# Remodelling a minibinder against YncA

The target is the N-acyltransferase YncA, or possibly one domain of it. Its site consists mainly of helices and loops, mixing hydrophobic and polar side chains with exposed backbone.

Target sequence: MSLAIRPATDADLPAINAIYNHYVLTSTTTYDLEPLSLEERQRWFAGREPIHPVIVVVDDAAGGKLVGWGSLNVFRSKPGYRFTVENSVYVHPEHHRQGIGSLIIEHQIRQAQELGLHAIVAGIGAEQAASIALHGKHGFVEVARFREVGRKFDQWLDVVFMQRLIK

Starting binder, 81 residues: RGEKLSREEAKEVAKIVKEKYGEEAKELGVDLAKPFFVFQKKGKLYIQIDKMQVVVDYDPNASLEEMAEKLGEALIEEAKK

Modelled complex:
Amino acid sequence: MSLAIRPATDADLPAINAIYNHYVLTSTTTYDLEPLSLEERQRWFAGREPIHPVIVVVDDAAGGKLVGWGSLNVFRSKPGYRFTVENSVYVHPEHHRQGIGSLIIEHQIRQAQELGLHAIVAGIGAEQAASIALHGKHGFVEVARFREVGRKFDQWLDVVFMQRLIK
Amino acid sequence: RGEKLSREEAKEVAKIVKEKYGEEAKELGVDLAKPFFVFQKKGKLYIQIDKMQVVVDYDPNASLEEMAEKLGEALIEEAKK
């Protein structure tokens, strides 16, 4: 296993979308309820600002297989929020517990510093203990818990917000 | 929209596609024994197999078999490329 992290390109979008759509259908990792078409993913990627980068983790020993991806996203649309981003972290379902999530978060923290961002916020389903623990390892701290704000699989879902201030 | 394809109906369409087109797809390098799914969004009907996604127009008046045939034919056409 020879992991490398790099900016995403258009050629990565089918693999990014395959990972994402798996989680849409099988988990509460994302609150999207329907898979994204490739066209929707392409528009999402093309519409991004430089301050909202997308990265991929690839395994060079497996022919460059995409094993994870992440993004820094708009936190809230009003301009006063522009120095705060929300991160997303997705690990290929077959590659958990191989340090991929940590690589992505470490890189996102460095990206936030280089981009002049002030804070990263992670919105995590309260039941996603592994993700909460992972963010905690990287200096994120729980700052809010919203009860029953999400609805998926016919269940009400709580969301934990964790925050990392960037020095 | 009262014309939305239900999750159960999408699973039935997927089942029919596998039954009718599974062997032909496999000969072209697309293995429907692996996980795949059908979904409807904004007037379009999709089938996704791993990284491959194929789209046709959604016809709310079509039977599930007719939907599966339209998707299956489009899938085979795409697999030949």

All structures and outcomes here come from computation, and none has been measured. Each candidate is built on and compared with the template, the best design so far. Replacements are always in the binder.

## 1. F39->H, K42->H, Q53->Y

Binder F39 rests on target P35, K42 pairs with target E40 near R43, and Q53 hydrogen-bonds to the target backbone at L36 and L38. Replacing all three is predicted to destabilize the complex. No reliable pose emerges, and the effects cannot be separated.

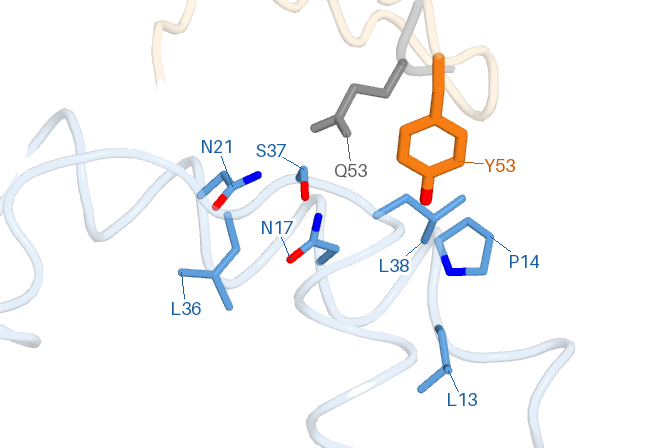
Q53->Y overlaid on the template pose near target L36, S37 and L38, with the old side chain gray, the new orange and target residues blue. Dashes in these pictures mark polar contacts in a single prediction; the description keeps to bonds found in a majority of the models.

## 2. F37->N, I49->T, Q53->K

Binder F37 covers target N21, L25 and P35, Q53 holds the target backbone, and I49 has no steady partner. The prediction is a less stable complex, with uncertain docking. Lost aromatic packing or backbone bonds could contribute.

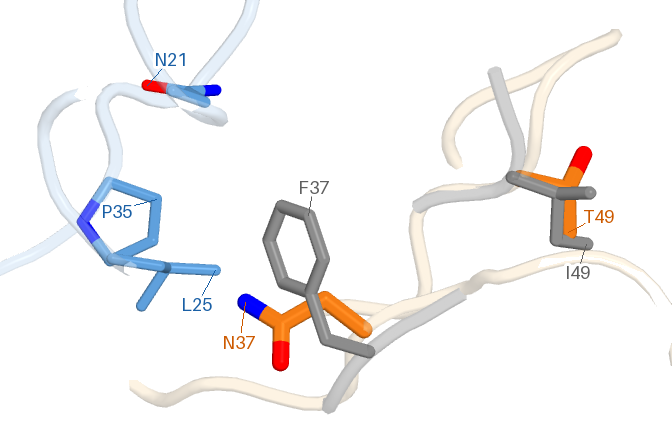
F37->N and I49->T overlaid on the template pose beside target N21, L25 and P35.

## 3. Q53->E

This changes only the glutamine that bonds to target L36 and L38 and touches S37. It is predicted to destabilize the complex, leaving no dependable pose. Glutamate lacks the amide's hydrogen-bond donor, which this arrangement may need.

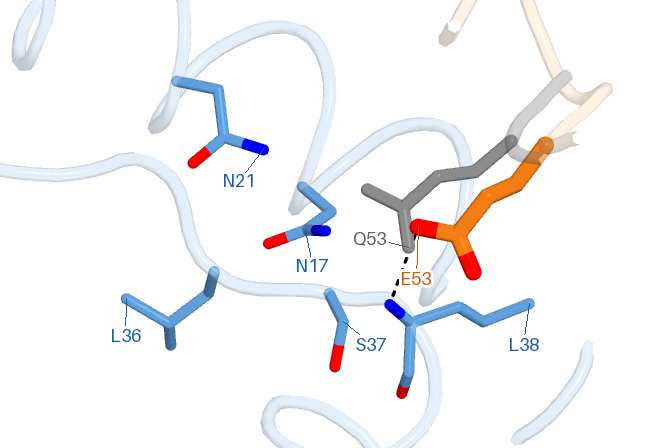
Q53->E beside target L36, S37 and L38.

## 4. D50->K

Binder D50, in a loop, just grazes target A18. Reversing its charge destabilizes the modelled complex. The binder's placement becomes uncertain, which so slight a contact does not explain.

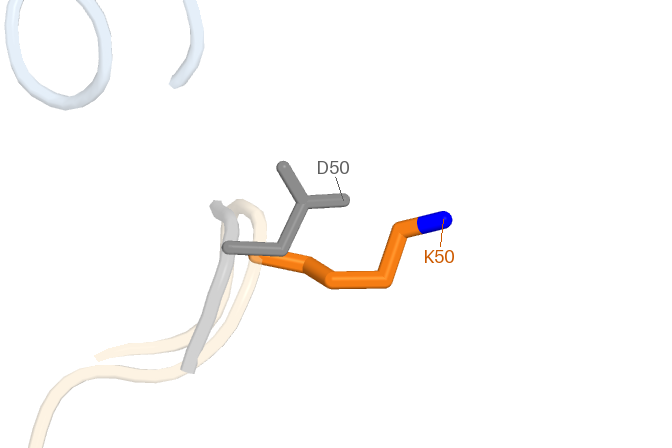
D50->K overlaid on the template pose, with no target residue close enough to draw.

## 5. K41->R

Binder K41, on the first strand, touches target E34, forms a salt bridge with E40 and bonds to the backbone of target P35. Arginine is predicted to destabilize the complex. No clear pose remains although the charge is kept, suggesting that lysine's shape matters.

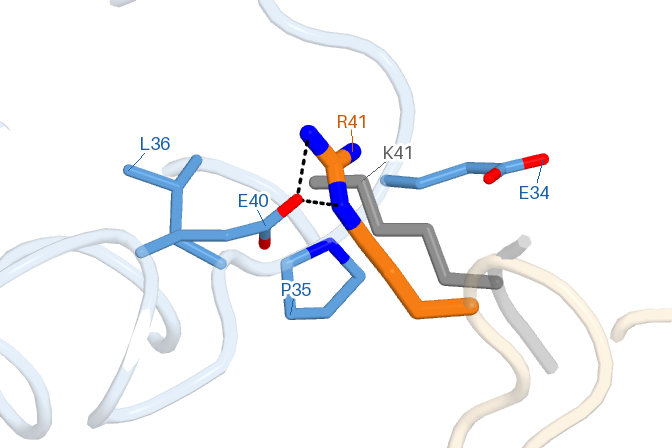
K41->R near target E34, P35 and E40.

## 6. K4->R, F39->Y, Y46->I

Binder K4 pairs with target E34, while F39 and Y46 lie against target P35 and S37 respectively. Computed stability falls, and the docking is unresolved. Altering both rings may disturb their fit along this target loop.

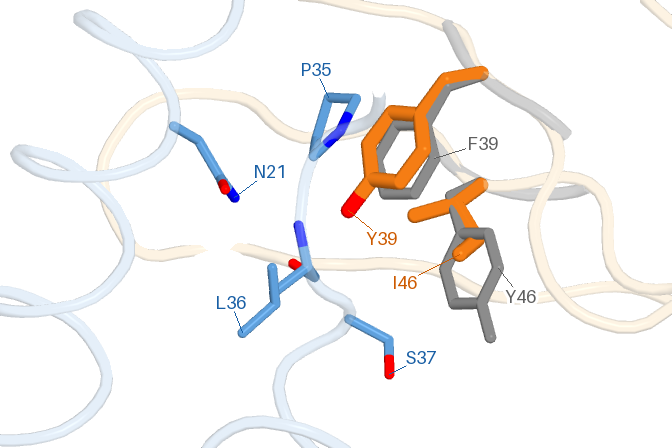
F39->Y and Y46->I overlaid on the template pose near target P35 and S37.

## 7. K4->H, F37->I, K41->L

The two lysines pair with target E34 and E40, and F37 covers target N21, L25 and P35. Together the replacements are expected to destabilize the complex. There is no trustworthy pose, possibly because both salt bridges are sacrificed.

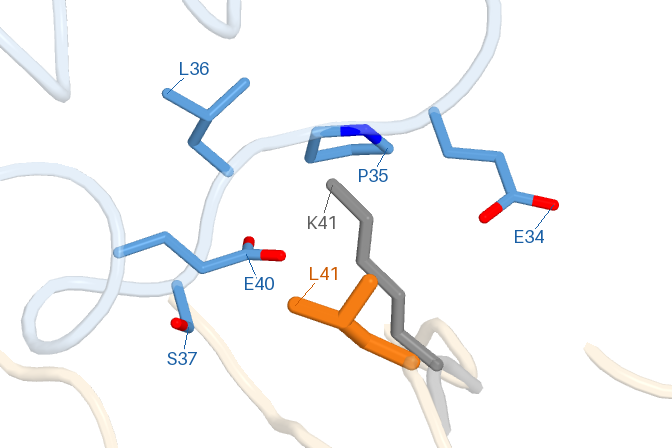
K41->L overlaid on the template pose beside target E34, P35 and E40.

## 8. K34->F

Binder K34 sits in a loop without a steady target contact. Phenylalanine is predicted to stabilize the complex, and this candidate becomes the template. The ring finds no steady partner either, so contacts do not explain the gain.

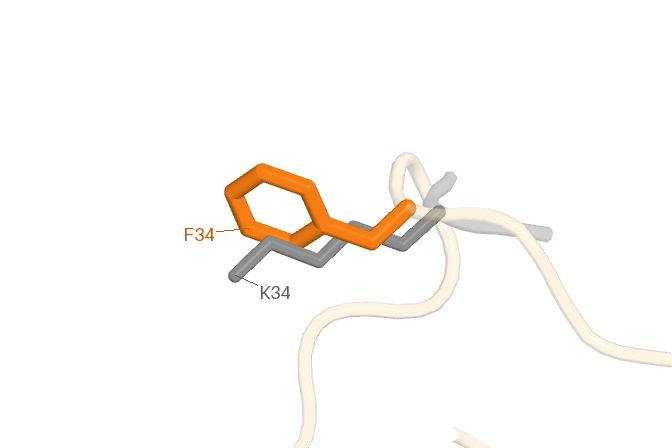
K34->F, with no target residue near enough to show.

## 9. A33->D, F37->N, I49->M

Of these binder residues, only F37 consistently meets the target, at N21, L25 and P35. The combination is predicted to stabilize the complex greatly, and all three replacements enter the template.

The pose shifts. Binder N37 bonds to the backbone of target A18 and touches N21 and L25, while M49 brushes target P14 and A18 and D33 stays free. Binder P35 settles against target A18, I19 and H92. In exchange, K4 loses its salt bridge, K41 its packing against target E40, and K51 its packing against target P14. The newly seated proline plausibly helps, but no single replacement earns the credit, and F37->N also appeared in unsuccessful candidate 2.

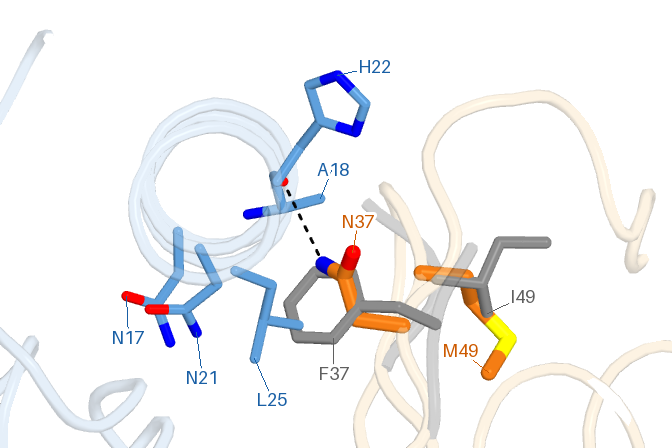
F37->N and I49->M near target A18, N21 and L25, with the old binder overlaid on the new pose.

## 10. G22->K, D50->E, Q53->E

Binder G22 lies in the first helix without a target partner. D50 now touches target A15 and shares a backbone hydrogen bond with it, while Q53 holds target L38. A large destabilization is predicted.

Both hydrogen bonds survive, E50 reaches target K65 and binder R7 meets target L25, but binder P35 leaves target A18 and I19. These changes do not clearly explain so large a loss; replacing glycine may also strain the binder's fold.

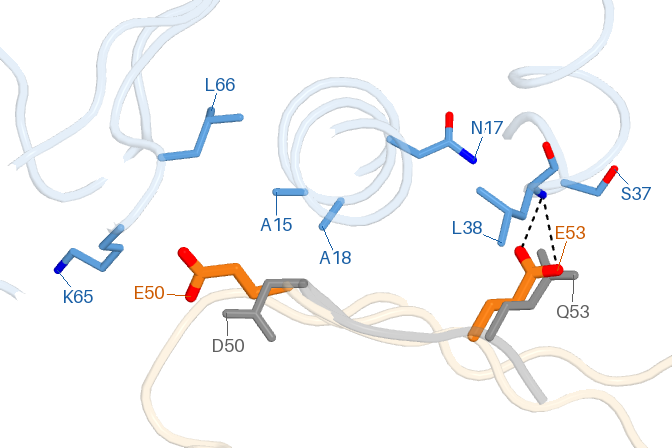
Q53->E and D50->E with target A15, S37, L38 and K65.

## 11. F39->D, D50->L, K51->V

Binder F39 contacts target P35, D50 bonds to target A15, and K51 skims target P14. The modelled complex is strongly destabilized and has no settled pose. Putting a carboxylate where a ring met proline is one plausible cause.

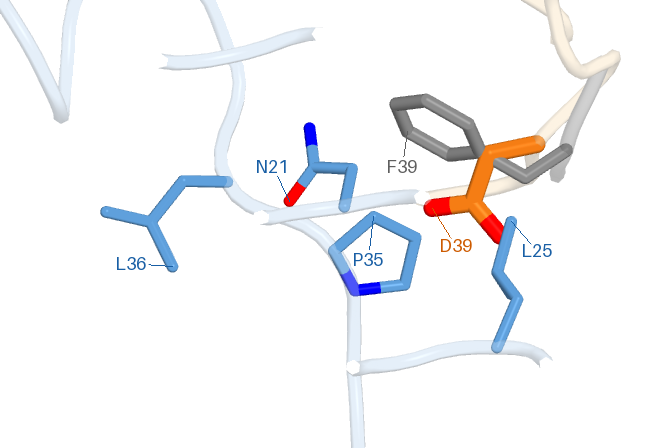
F39->D overlaid on the template pose near target N21, L25 and P35.

## 12. E69->K

Binder E69, in the second helix, has no lasting target contact. Predicted stability is essentially unchanged, so the template stays. Lysine also makes no steady contact, which probably explains the indifference, although binder P35 loses touch with target A18.

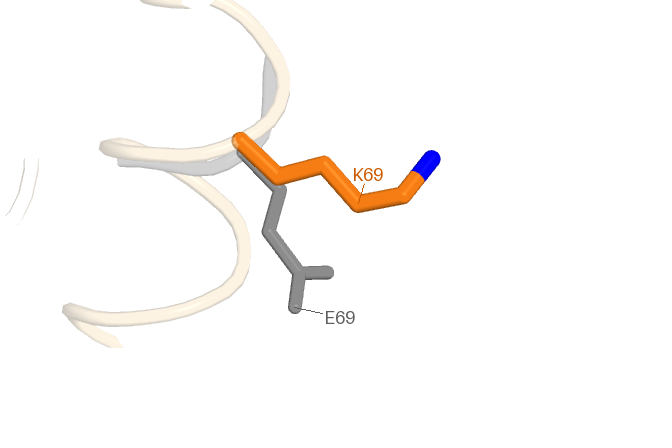
E69->K, with no target residue within drawing distance.

## 13. D50->E

Here the aspartate lying against target A15 is lengthened on its own. Computed stability stays about level, and the template is retained. The backbone bond to A15 persists, presumably because it needs no particular side chain. Binder N37 gains a bond to the backbone of target H22, while binder P35 leaves target A18 and I19. Neither that slippage nor D50->E alone therefore seems to account for candidate 10.

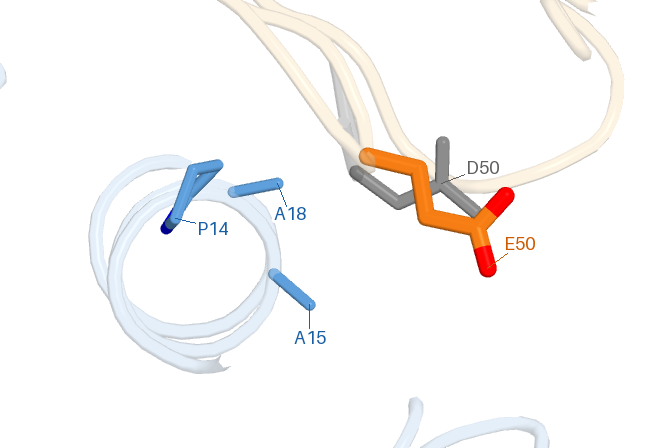
D50->E beside target P14, A15 and A18.

## 14. F34->Y, N37->D, F39->I

In this template, binder F34 touches target H22, P93 and E94 and makes a backbone hydrogen bond to H92. N37 bonds to target A18, and F39 rests on target P35. The replacements are predicted to destabilize the complex.

Y34 bonds to target H92 and H95, D37 bonds to target H22, and I39 spans target N21, L25 and P35. Binder D50 also pairs with target K65, but binder P35 trades target A18, I19 and H92 for E94. The added polar contacts may not repay the lost packing.

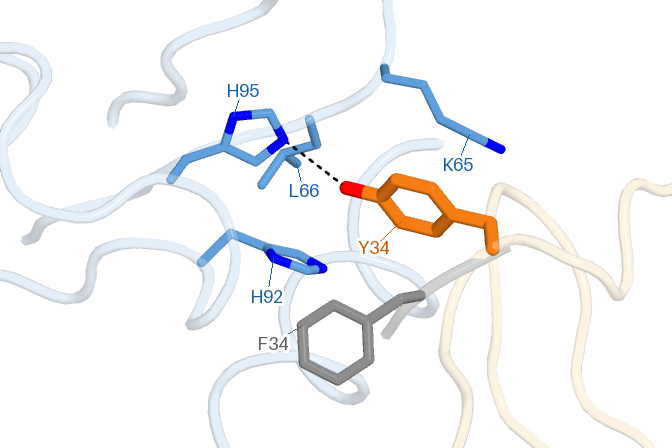
F34->Y near target K65, H92 and H95, with the old binder overlaid on the new pose.

## 15. P35->N, F39->I, M52->L

Binder P35 nestles among target A18, I19, H22 and H92. F39 meets the target's own P35, and M52 grazes target P14. Predicted stability drops sharply, with no convincing pose. Losing proline's compact ring and backbone restraint is a likely contributor, though it is not tested alone.

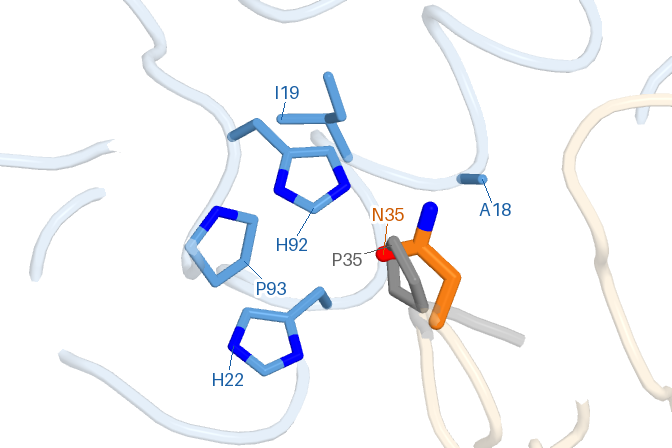
P35->N among target A18, I19, H22 and H92.

## 16. V30->I, N37->L, Q53->E

Binder V30 has no steady partner, while N37 and Q53 bond to the target backbone at A18 and L38 respectively. This set is predicted to stabilize the complex and becomes the template.

L37 gives up the hydrogen bond and packs against target A18, N21 and H22, and binder R7 reaches target L25. E53 keeps the L38 bond and touches target S37, while I30 remains free. Leucine may suit this helix face better, though its effect is not isolated. Q53->E, unfavorable in candidate 3, seems to depend on its setting.

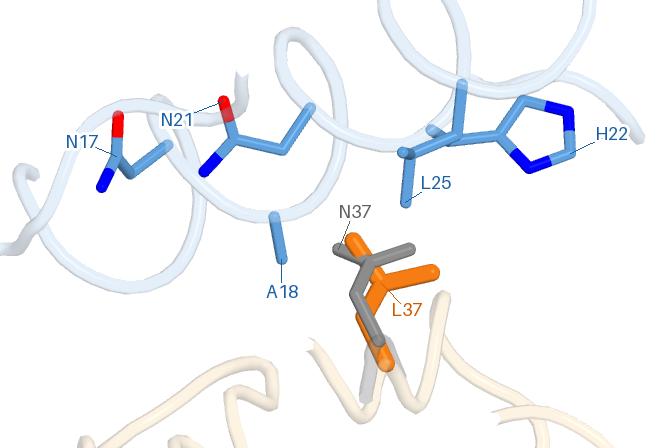
N37->L against target A18, N21, H22 and L25.

## 17. F34->W, L37->N, D50->E

Binder F34 now lies among target A15, A18, I19, K65 and H92, L37 sits on the adjoining helix face, and D50 bonds to target A15. The outcome is a predicted destabilization.

W34 adds a bond to target H92 but loses K65, N37 regains its bond to target A18, and E50 keeps the backbone link. Binder P35 loses target H22. Since D50->E was neutral earlier, the bulkier ring or the loss of leucine is the likelier cause.

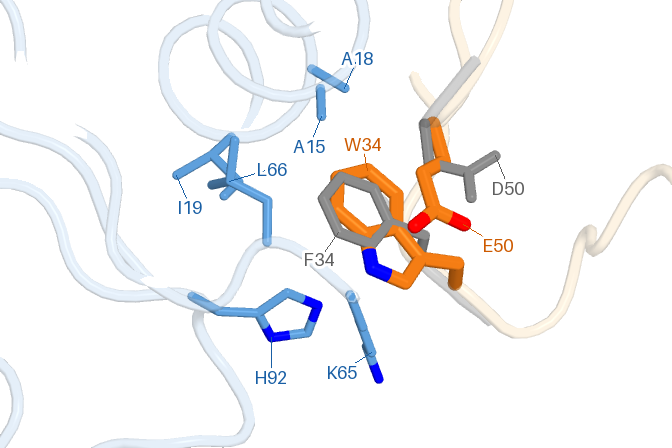
F34->W and D50->E with target A15, A18, I19, K65 and H92.

## What the target wants

Candidate 16 is the best overall, predicted to form a far more stable complex than the starting binder. It carries V30->I, A33->D, K34->F, F37->L, I49->M and Q53->E.

Final sequence: RGEKLSREEAKEVAKIVKEKYGEEAKELGIDLDFPFLVFQKKGKLYIQMDKMEVVVDYDPNASLEEMAEKLGEALIEEAKK

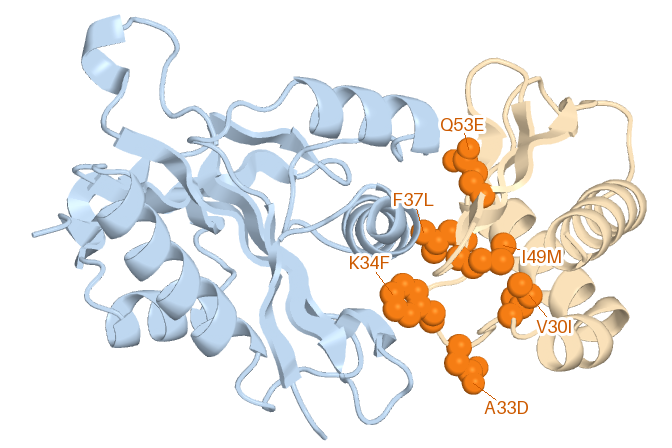
The final complex, with the target pale blue, the binder pale orange and side chains that differ from the start as orange spheres.

The predictions favor nonpolar packing around target A18, I19, H22 and H92, supplied by binder F34, P35 and L37. Along the target's P35 to E40 stretch, they favor aromatic rings at binder 39 and 46, and lysine at 41 to join the backbone and E40. Hydrogen bonds complete the interface, from binder Q48 to target N21 and L36, from the D50 backbone to target A15, and from position 53 to target L38. Glutamine serves at 53, as does glutamate in the final setting.

They disfavor arginine at 41 and lysine at 50, each tested alone on the starting binder. With less certainty, because other replacements came along, they also disfavor enlarging F34 or replacing binder P35 or F39. Extra hydrogen bonds do not reliably improve predicted stability when packing is lost to make them.